Client: Here is my target, a PUA domain-containing protein from Nanoarchaeota: MKSLDKKSRKNLIEILKNNYKIECEKLKNENIFLDEENNIYIYNNIPIAFIKDNKIYPTIFLINECETNMNYIKVNIGAKEKILNGADVFRPGIIEFSDFKKDEIILIISEDDKLLAIGRALYDSNDAIKMEKGKIIENIHYYGDKITKYYLNKIKN

And here is my starting minibinder, 78 residues long: MKKLTKEEVYDKAADMLAKATGRKKEEIPEFLQTEEGKGMFKLAAEEIAEEHGVKIDTGGFKSDEQMDKVIEDVSKLI

Folding the sequences together gives this model.
């Protein structure tokens, strides 16, 4: 694990703010580490971001710690179990859309407003609403995935 | 060297879940009524067992196994 230099830390914070609308004052005060083997950024033992396909994504754990204004979908109970097992989100499972664009990273929330996952929109929300079937959101990161297990391993001490 | 009681396994897993989800410790009983809470608890129990040198597979989010049984199994093994 390697501590980020000042430039790299600032770049990460700017990506989180500019690309994901996540603004978190806590991150300014302490060191951020990169686990290069697992491609995970860590703040105070919290995995806050990860690298996949040369892109930086926030974690659901960062989202729980910070104020965010990310777009979202809401899913029904039937879709919730599948999403928590890594499934992508299909049109019949979605009960509510915010206003988002294709390729935007969005929140996947349960009917009772609990964060389940984040995913990539495969369509503009205005187009997705009109569809009766098909894959709408690619599941990127969810409770119970490898990053979740990584975090639980980090905090078991 | 001391083996953990069922209460100690529960308490440690609850601490882990509170930390991982940004919840207060007193909110964990309610969280454990949810699918995500049950799945997270089972994964936390696996990490606790592993810390004590025992590798177990609770099934995590894919298991219908009850948390009381998971706690009991972990407590007996460590």
């Amino acid at each position: 694990m390697k501590s980020l230099d000042k430039k790299s830390r600032k770049n990460l914070i700017e990506i989180l703010k500019n690309n994901y609308k996540i603004e978190c004052e806590k991150l300014k005060n302490e060191n951020i580490f990169l686990d290069e083997e697992n491609n995970i950024y860590i703040y105070n033992n919290i995995p806050i971001a990860f690298i996949k396909d040369n892109k930086i994504y926030p974690t659901i754990f960062l989202i729980n710690e910070c104020e965010t204004n990310m777009n979202y979908i809401k899913v029904n109970i039937g879709a919730k179990e599948k999403i928590l097992n890594g499934a992508d989100v299909f049109r019949p499972g979605i009960i509510e859309f915010s206003d988002f664009k294709k390729d935007e990273i969005i929140l996947i929330i349960s009917e009772d407003d609990k964060l389940l996952a984040i995913g990539r929109a495969l369509y503009d929300s205005n187009d997705a609403i009109k569809m009766e079937k098909g894959k709408i959101i690619e599941n990127i990161h969810y409770y119970g995935d490898k990053i979740t297990k990584y975090y639980l391993n980090k905090i078991k001490n | 060297m001391k083996k953990l009681t069922k209460e100690e396994v529960y308490d440690k897993a609850a601490d882990m879940l509170a930390k991982a989800t940004g919840r207060k410790k007193e909110e964990i009983p309610e969280f454990l009524q949810t699918e995500e809470g049950k799945g997270m608890f089972k994964l936390a129990a696996e990490e606790i067992a592993e810390e004590h040198g025992v590798k177990i597979d609770t099934g995590g989010f894919k298991s219908d196994e009850q948390m009381d049984k998971v706690i009991e199994d972990v407590s007996k093994l460590i």

What is the site like?

Consultant: The target offers nonpolar surface at Leu84, Tyr143, Tyr151 and Leu152, among polar and charged residues such as Lys80, Glu81, Asn85 and Asn153. Every structure and outcome here reflects a computational prediction, not a lab measurement. Each trial mutates the best binder so far, the template, and is compared with it.

Client: The first trial pairs p.Ala44Leu with p.Phe61Tyr. Binder Ala44, in helix 3, grazes target Leu152, and the binder's loop residue Phe61 rests on target Leu84, Tyr143 and Gly144. Would you expect these mutations to help engagement?

Consultant: No, they should hinder it, and no reliable pose emerges. Leucine may crowd the helix face, or tyrosine's hydroxyl may fit poorly, but the effects can't be separated.

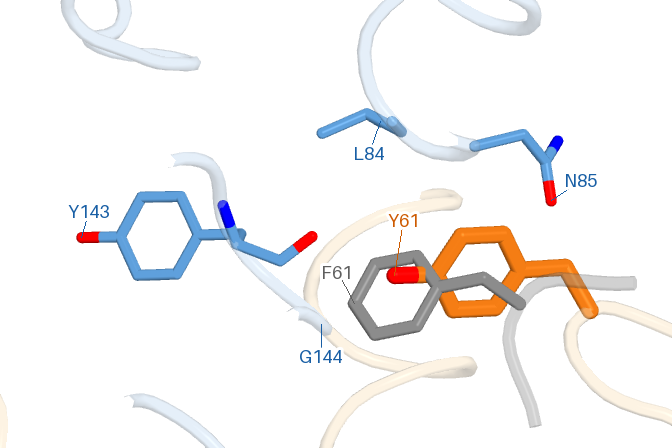
Close-up of p.Phe61Tyr overlaid on the template's pose, with the old side chain gray, the new one orange, and target Leu84, Asn85, Tyr143 and Gly144 blue. Here and below, any dashes link polar atoms that lie close in one sampled model; the discussion ignores those that don't recur across predictions.

Client: Binder Gly59, in the same loop, has no steady target contact. How would you describe the impact of p.Gly59Lys on binding?

Consultant: Positive, by prediction, so this becomes the template. Lys59 lies against target Asn85 and forms a backbone hydrogen bond with it. The pose shifts: binder Glu35 gains a salt bridge to target Lys80 and contact with Tyr143, binder Ala20 trades target Tyr151 for Leu152, and binder Met16 leaves target Ile155 and Lys156. Replacing a flexible glycine may settle the loop, so the charge needn't be the cause.

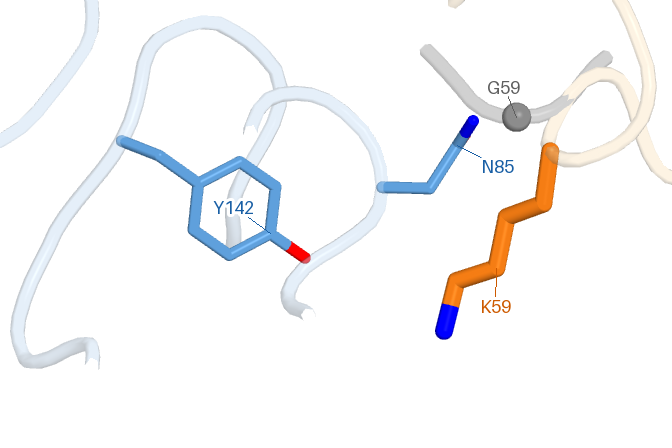
Close-up of p.Gly59Lys with target Asn85 and Tyr142.

Client: Binder Glu47, in helix 3, hydrogen-bonds to target Asn153 and forms a salt bridge with Lys156, while binder Phe61 now only brushes target Glu81. Is p.Glu47Lys with p.Phe61Met enhancing, neutral or detrimental for affinity?

Consultant: Strongly detrimental, as predicted, with no dependable placement of the binder. Lysine could repel target Lys156, though losing the loop's aromatic ring may also matter.

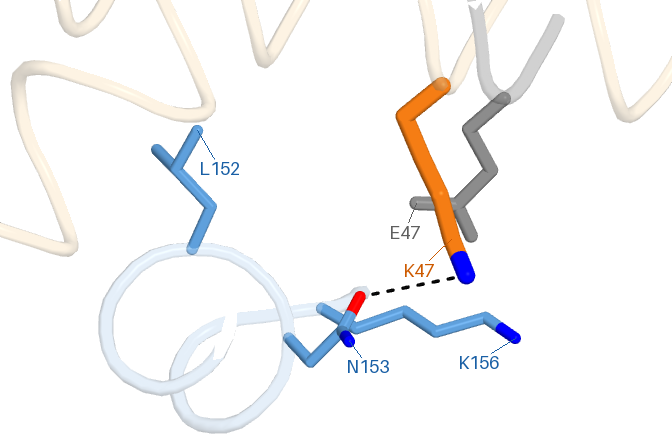
Close-up of p.Glu47Lys with target Leu152, Asn153 and Lys156.

Client: In helix 3, Glu35 pairs with target Lys80 and touches Lys114 and Tyr143, while its neighbor Glu36 meets the target's Phe61 and Tyr143. Suppose someone swaps in p.Glu35Gln and p.Glu36Asp. Is that an upgrade?

Consultant: No, a large predicted downgrade, and the pose is uncertain. Glutamine gives up the salt bridge's charge and aspartate shortens the reach, so either could be responsible.

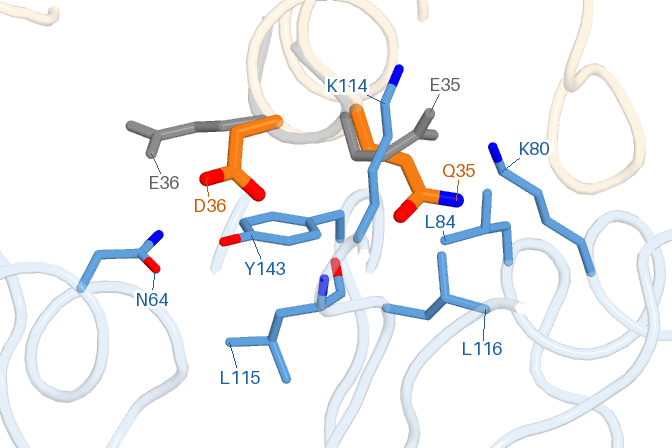
Overlay of p.Glu35Gln and p.Glu36Asp near target Lys80, Lys114 and Tyr143.

Client: I'm deciding whether to order p.Lys59Gly with p.Lys62Tyr. These loop lysines contact target Asn85 and Glu81, respectively. Does the variant bind better or worse than the template?

Consultant: Neither; predicted binding is about the same, so the template stays. Gly59 hardly reaches Asn85, and Tyr62 keeps the Glu81 contact. Tyrosine may offset the reversion, so Lys59 doesn't look indispensable.

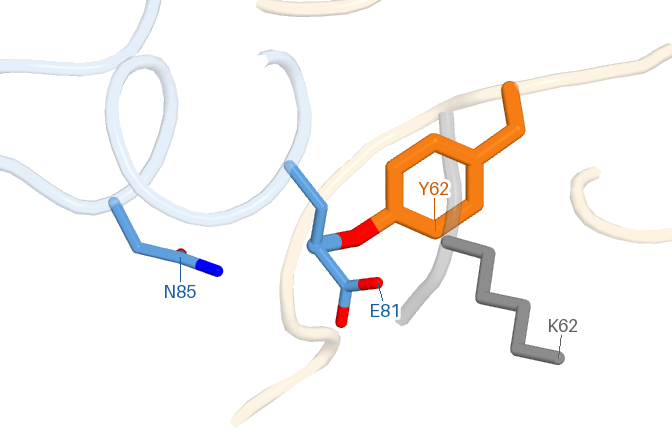
Close-up of p.Lys62Tyr with target Glu81 and Asn85.

Client: Binder Asp64, in helix 4, makes no lasting contact with the target. Would you expect p.Asp64Ile to help engagement?

Consultant: No, it should hinder it severely. No clear pose is found, and the contacts don't explain why. Aspartate might stabilize the helix next to the binding loop.

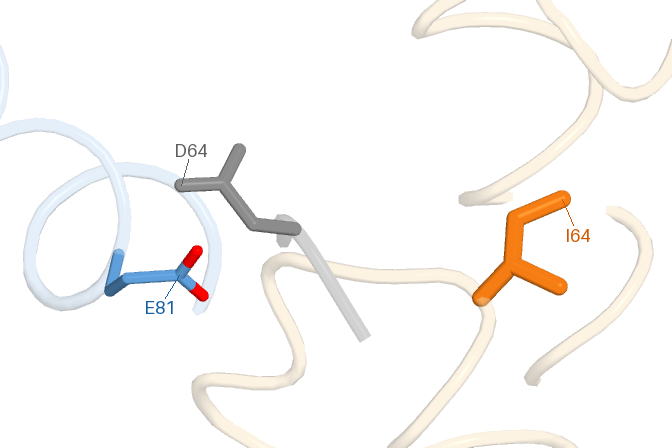
Overlay of p.Asp64Ile with target Glu81.

Client: Binder Glu35 holds that salt bridge to target Lys80, and Leu43, also in helix 3, sits against target Gly144, Thr148 and Lys149. What is the impact of p.Glu35Trp with p.Leu43Gln?

Consultant: Very negative, most likely, and the modelled complex is unreliable. One mutation replaces a charge with a bulky ring and the other makes a nonpolar contact polar. Both are plausible costs.

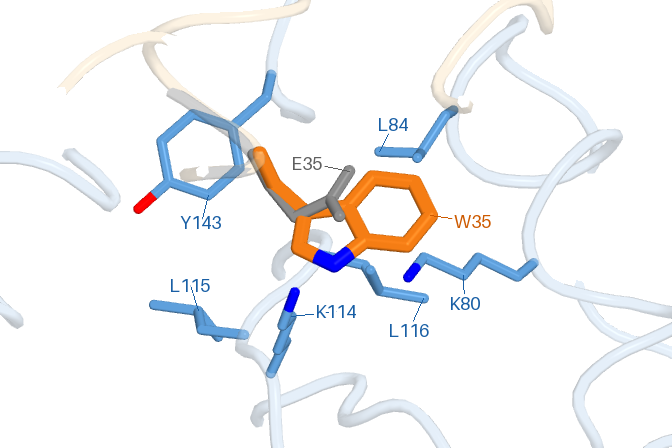
Overlay of p.Glu35Trp near target Lys80, Lys114 and Tyr143.

Client: Binder Glu36 touches target Phe61 and Tyr143, and Met40, a helical turn along, lies on target Tyr151 and Leu152. How would you classify p.Glu36Asp with p.Met40Arg?

Consultant: Highly detrimental to computed affinity, with no trustworthy pose. Arginine would bring charge onto a nonpolar patch. However, Asp36 also appears in an earlier losing pair, so I can't blame arginine alone.

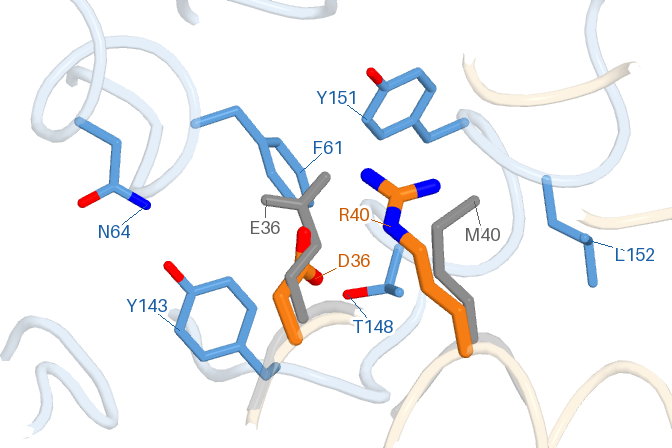
Overlay of p.Glu36Asp and p.Met40Arg near target Phe61, Tyr143, Tyr151 and Leu152.

Client: Binder Ala20, in helix 1, contacts target Leu152 and makes a backbone hydrogen bond to Lys154. Binder Met40 shares that leucine. Would p.Ala20Gly with p.Met40Phe be an upgrade?

Consultant: No, I expect a steep downgrade, and the binder has no convincing position. Glycine may loosen the helix, and a rigid ring may not fit where flexible methionine does.

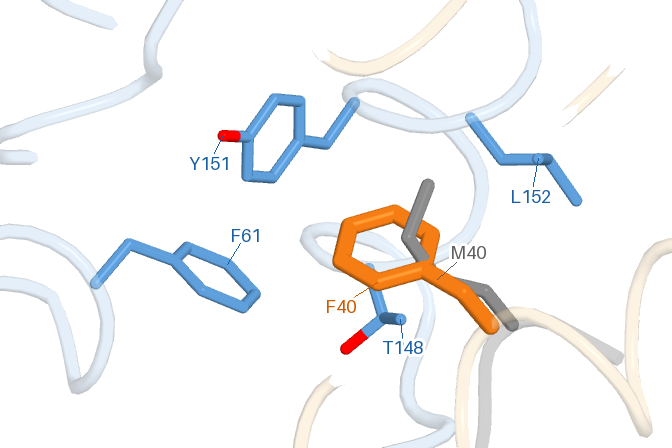
Close-up of p.Met40Phe with target Phe61, Thr148, Tyr151 and Leu152.

Client: Consider p.Glu36Gln with p.Lys59Leu, where the old residues touch target Phe61 and Tyr143, and target Asn85, respectively. Better or worse than the template?

Consultant: Far worse; predicted binding drops and the pose is unresolved. The contacts offer little explanation, since glutamine keeps glutamate's length and leucine could still make a backbone bond.

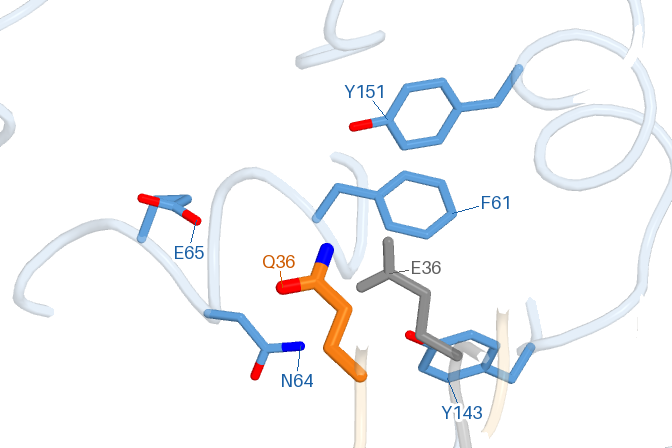
Close-up of p.Glu36Gln near target Phe61, Tyr143 and Tyr151.

Client: The binder's loop residue Gly60 skims target Asn85, while binder Asp64 has no steady partner there. Should p.Gly60Lys with p.Asp64His help engagement?

Consultant: No, it is expected to hinder it greatly, leaving no firm pose. The loop may need glycine's backbone freedom here. Losing Asp64 could also suffice, given the isoleucine result.

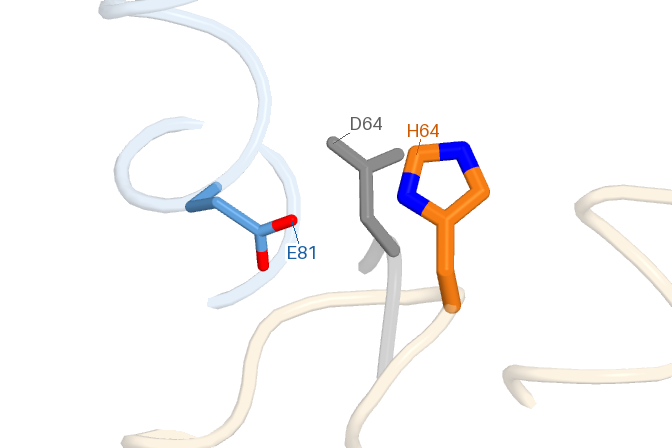
Overlay of p.Asp64His with target Glu81.

Client: Binder Lys69, in helix 4, also lacks a stable target contact. How would you describe the impact of p.Lys69Gln?

Consultant: Negligible, the prediction suggests, so the template is unchanged. Glutamine finds no partner either, and one long polar side chain probably serves as well as the other.

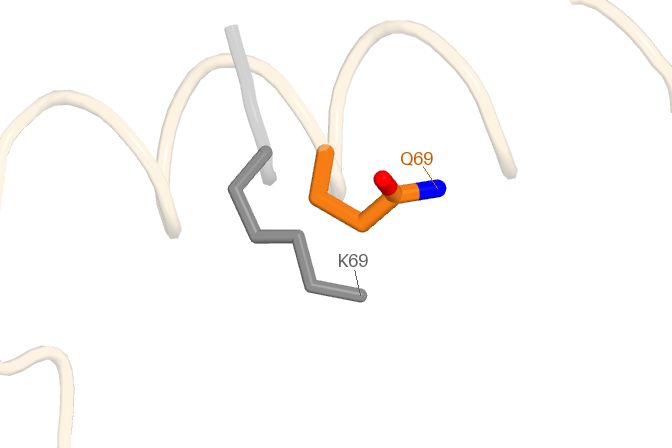
Close-up of p.Lys69Gln, with no target residue near enough to draw.

Client: Binder Leu43 rests on target Gly144, Thr148 and Lys149, and binder Ala44 just reaches target Leu152. Is p.Leu43Val with p.Ala44Pro enhancing, neutral or detrimental?

Consultant: Detrimental to predicted affinity, with no secure placement. Valine has less reach, and proline tends to disrupt a helix, so either might disturb this face of helix 3.

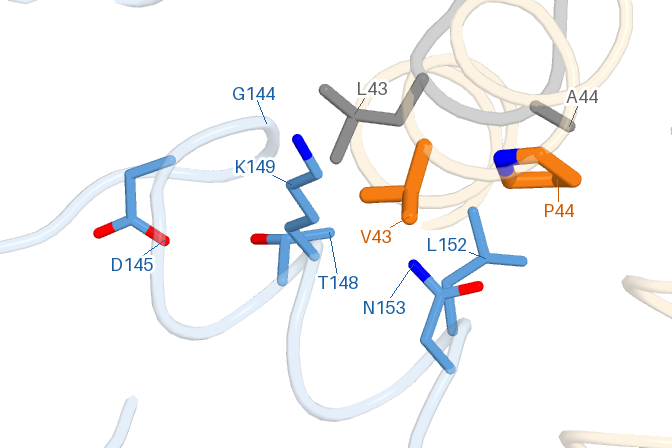
Overlay of p.Leu43Val and p.Ala44Pro near target Gly144, Thr148, Lys149 and Leu152.

Client: In helix 3, Glu36 lies against target Phe61 and Tyr143, and Gly39 scarcely meets target Gly144 and Thr148. Suppose someone swaps in p.Glu36Met and p.Gly39Ala. An upgrade?

Consultant: Yes, a large predicted upgrade, and both mutations enter the template. Met36 keeps the old contacts and adds target Tyr151, while Ala39 settles against Tyr143. Methionine probably suits this aromatic cluster because it is long, flexible and nonpolar, whereas the aspartate and glutamine in the losing pairs are polar. Alanine adds a methyl group and may steady the helix. Neither is tried alone, so the credit belongs to the pair.

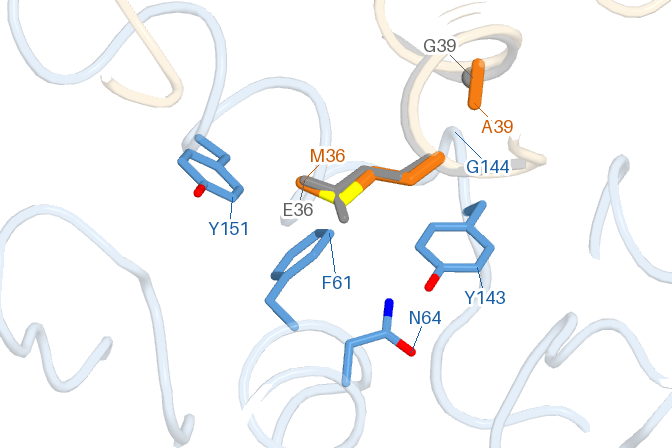
Close-up of p.Glu36Met and p.Gly39Ala with target Phe61, Tyr143, Gly144 and Tyr151.

Client: The binder's loop residue Lys62 leans on target Glu81. If I order p.Lys62Asn, does it bind better or worse than the template?

Consultant: Neither; computed binding is about the same, and the template keeps lysine. The shorter asparagine only brushes target Glu81 and Leu84, suggesting that lysine's contact contributes little.

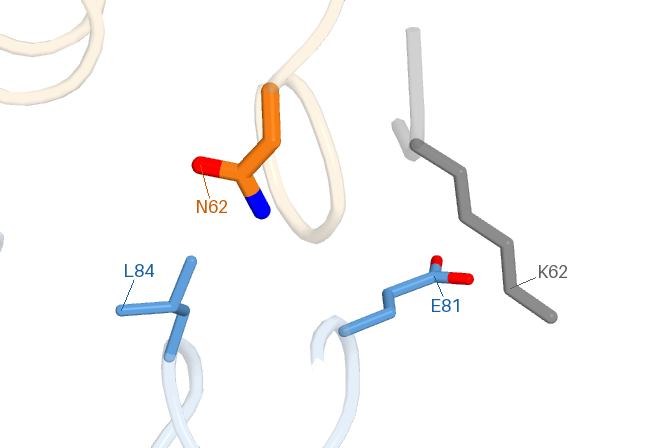
Close-up of p.Lys62Asn with target Glu81 and Leu84.

Client: In this template, Glu47 hydrogen-bonds to target Asn153. Would you expect p.Glu47Gln to help engagement?

Consultant: No, modelled engagement seems unaffected, so Glu47 stays. Glutamine makes the same hydrogen bond, and this template already lacks the salt bridge to target Lys156, so the negative charge appears dispensable.

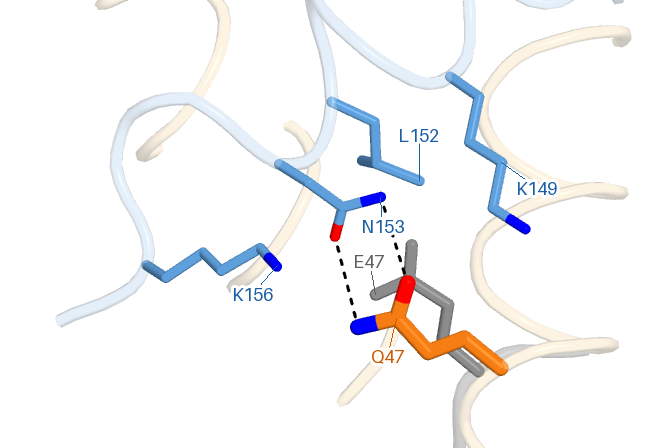
Close-up of p.Glu47Gln near target Asn153 and Lys156.

Client: In the binder's loop, Phe61 grazes target Glu81 and Lys62 rests against it. What is the impact of p.Phe61Tyr with p.Lys62Asn?

Consultant: Positive, according to the prediction, and both are carried forward. Asn62 touches Glu81 and hydrogen-bonds to it, while Tyr61 has no steady target contact. Since asparagine alone is neutral, tyrosine may help indirectly by positioning the loop. Its earlier loss comes alongside Leu44 and on a different template, so context probably matters.

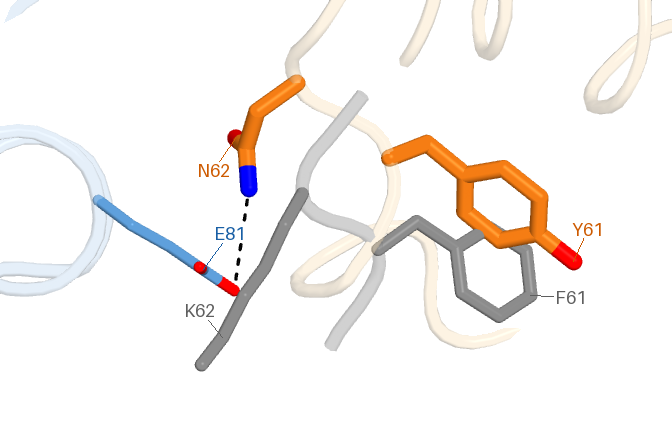
Close-up of p.Phe61Tyr and p.Lys62Asn with target Glu81.

Client: Which design is best overall?

Consultant: That one, which has a confident modelled interface and is predicted to bind far better than the start. It carries p.Glu36Met, p.Gly39Ala, p.Gly59Lys, p.Phe61Tyr and p.Lys62Asn: MKKLTKEEVYDKAADMLAKATGRKKEEIPEFLQTEMGKAMFKLAAEEIAEEHGVKIDTKGYNSDEQMDKVIEDVSKLI

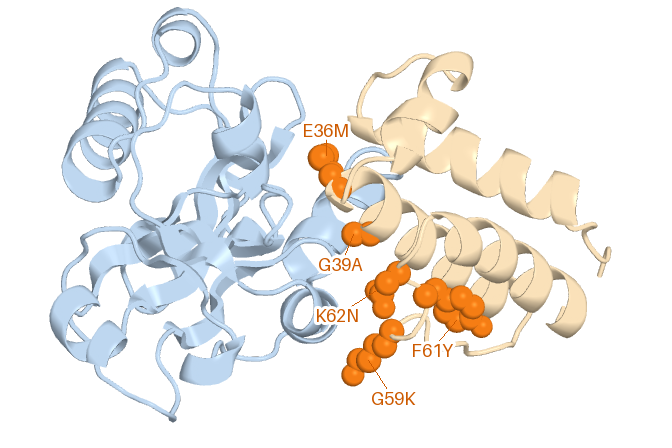
The whole final complex, with the target pale blue, the binder pale orange, and side chains that differ from the start as orange spheres.

Client: So what does this target want from a binder?

Consultant: The predictions favor a nonpolar face on helix 3. That means flexible Met36 against target Phe61, Tyr143 and Tyr151, Met40 against Tyr151 and Leu152, and Leu43 against Gly144, Thr148 and Lys149, with small alanines at binder positions 39 and 44. From helix 1, Met16, Ala20 and Thr21 help cover target Tyr151 and Leu152.

Around that face, they favor polar partners: an acid at binder position 35 for target Lys80, glutamate or glutamine at 47 for Asn153, a backbone hydrogen bond at 59 for Asn85, and asparagine at 62, alongside binder Tyr61, for Glu81.

They argue against replacing binder Asp64, despite its lack of target contact. Other cautions rest on paired mutations and are less certain: avoid losing the acid at 35, putting short or polar residues at 36 or 43, adding charge or a ring at 40, placing bulk or proline at 44, or reversing the charge at 47.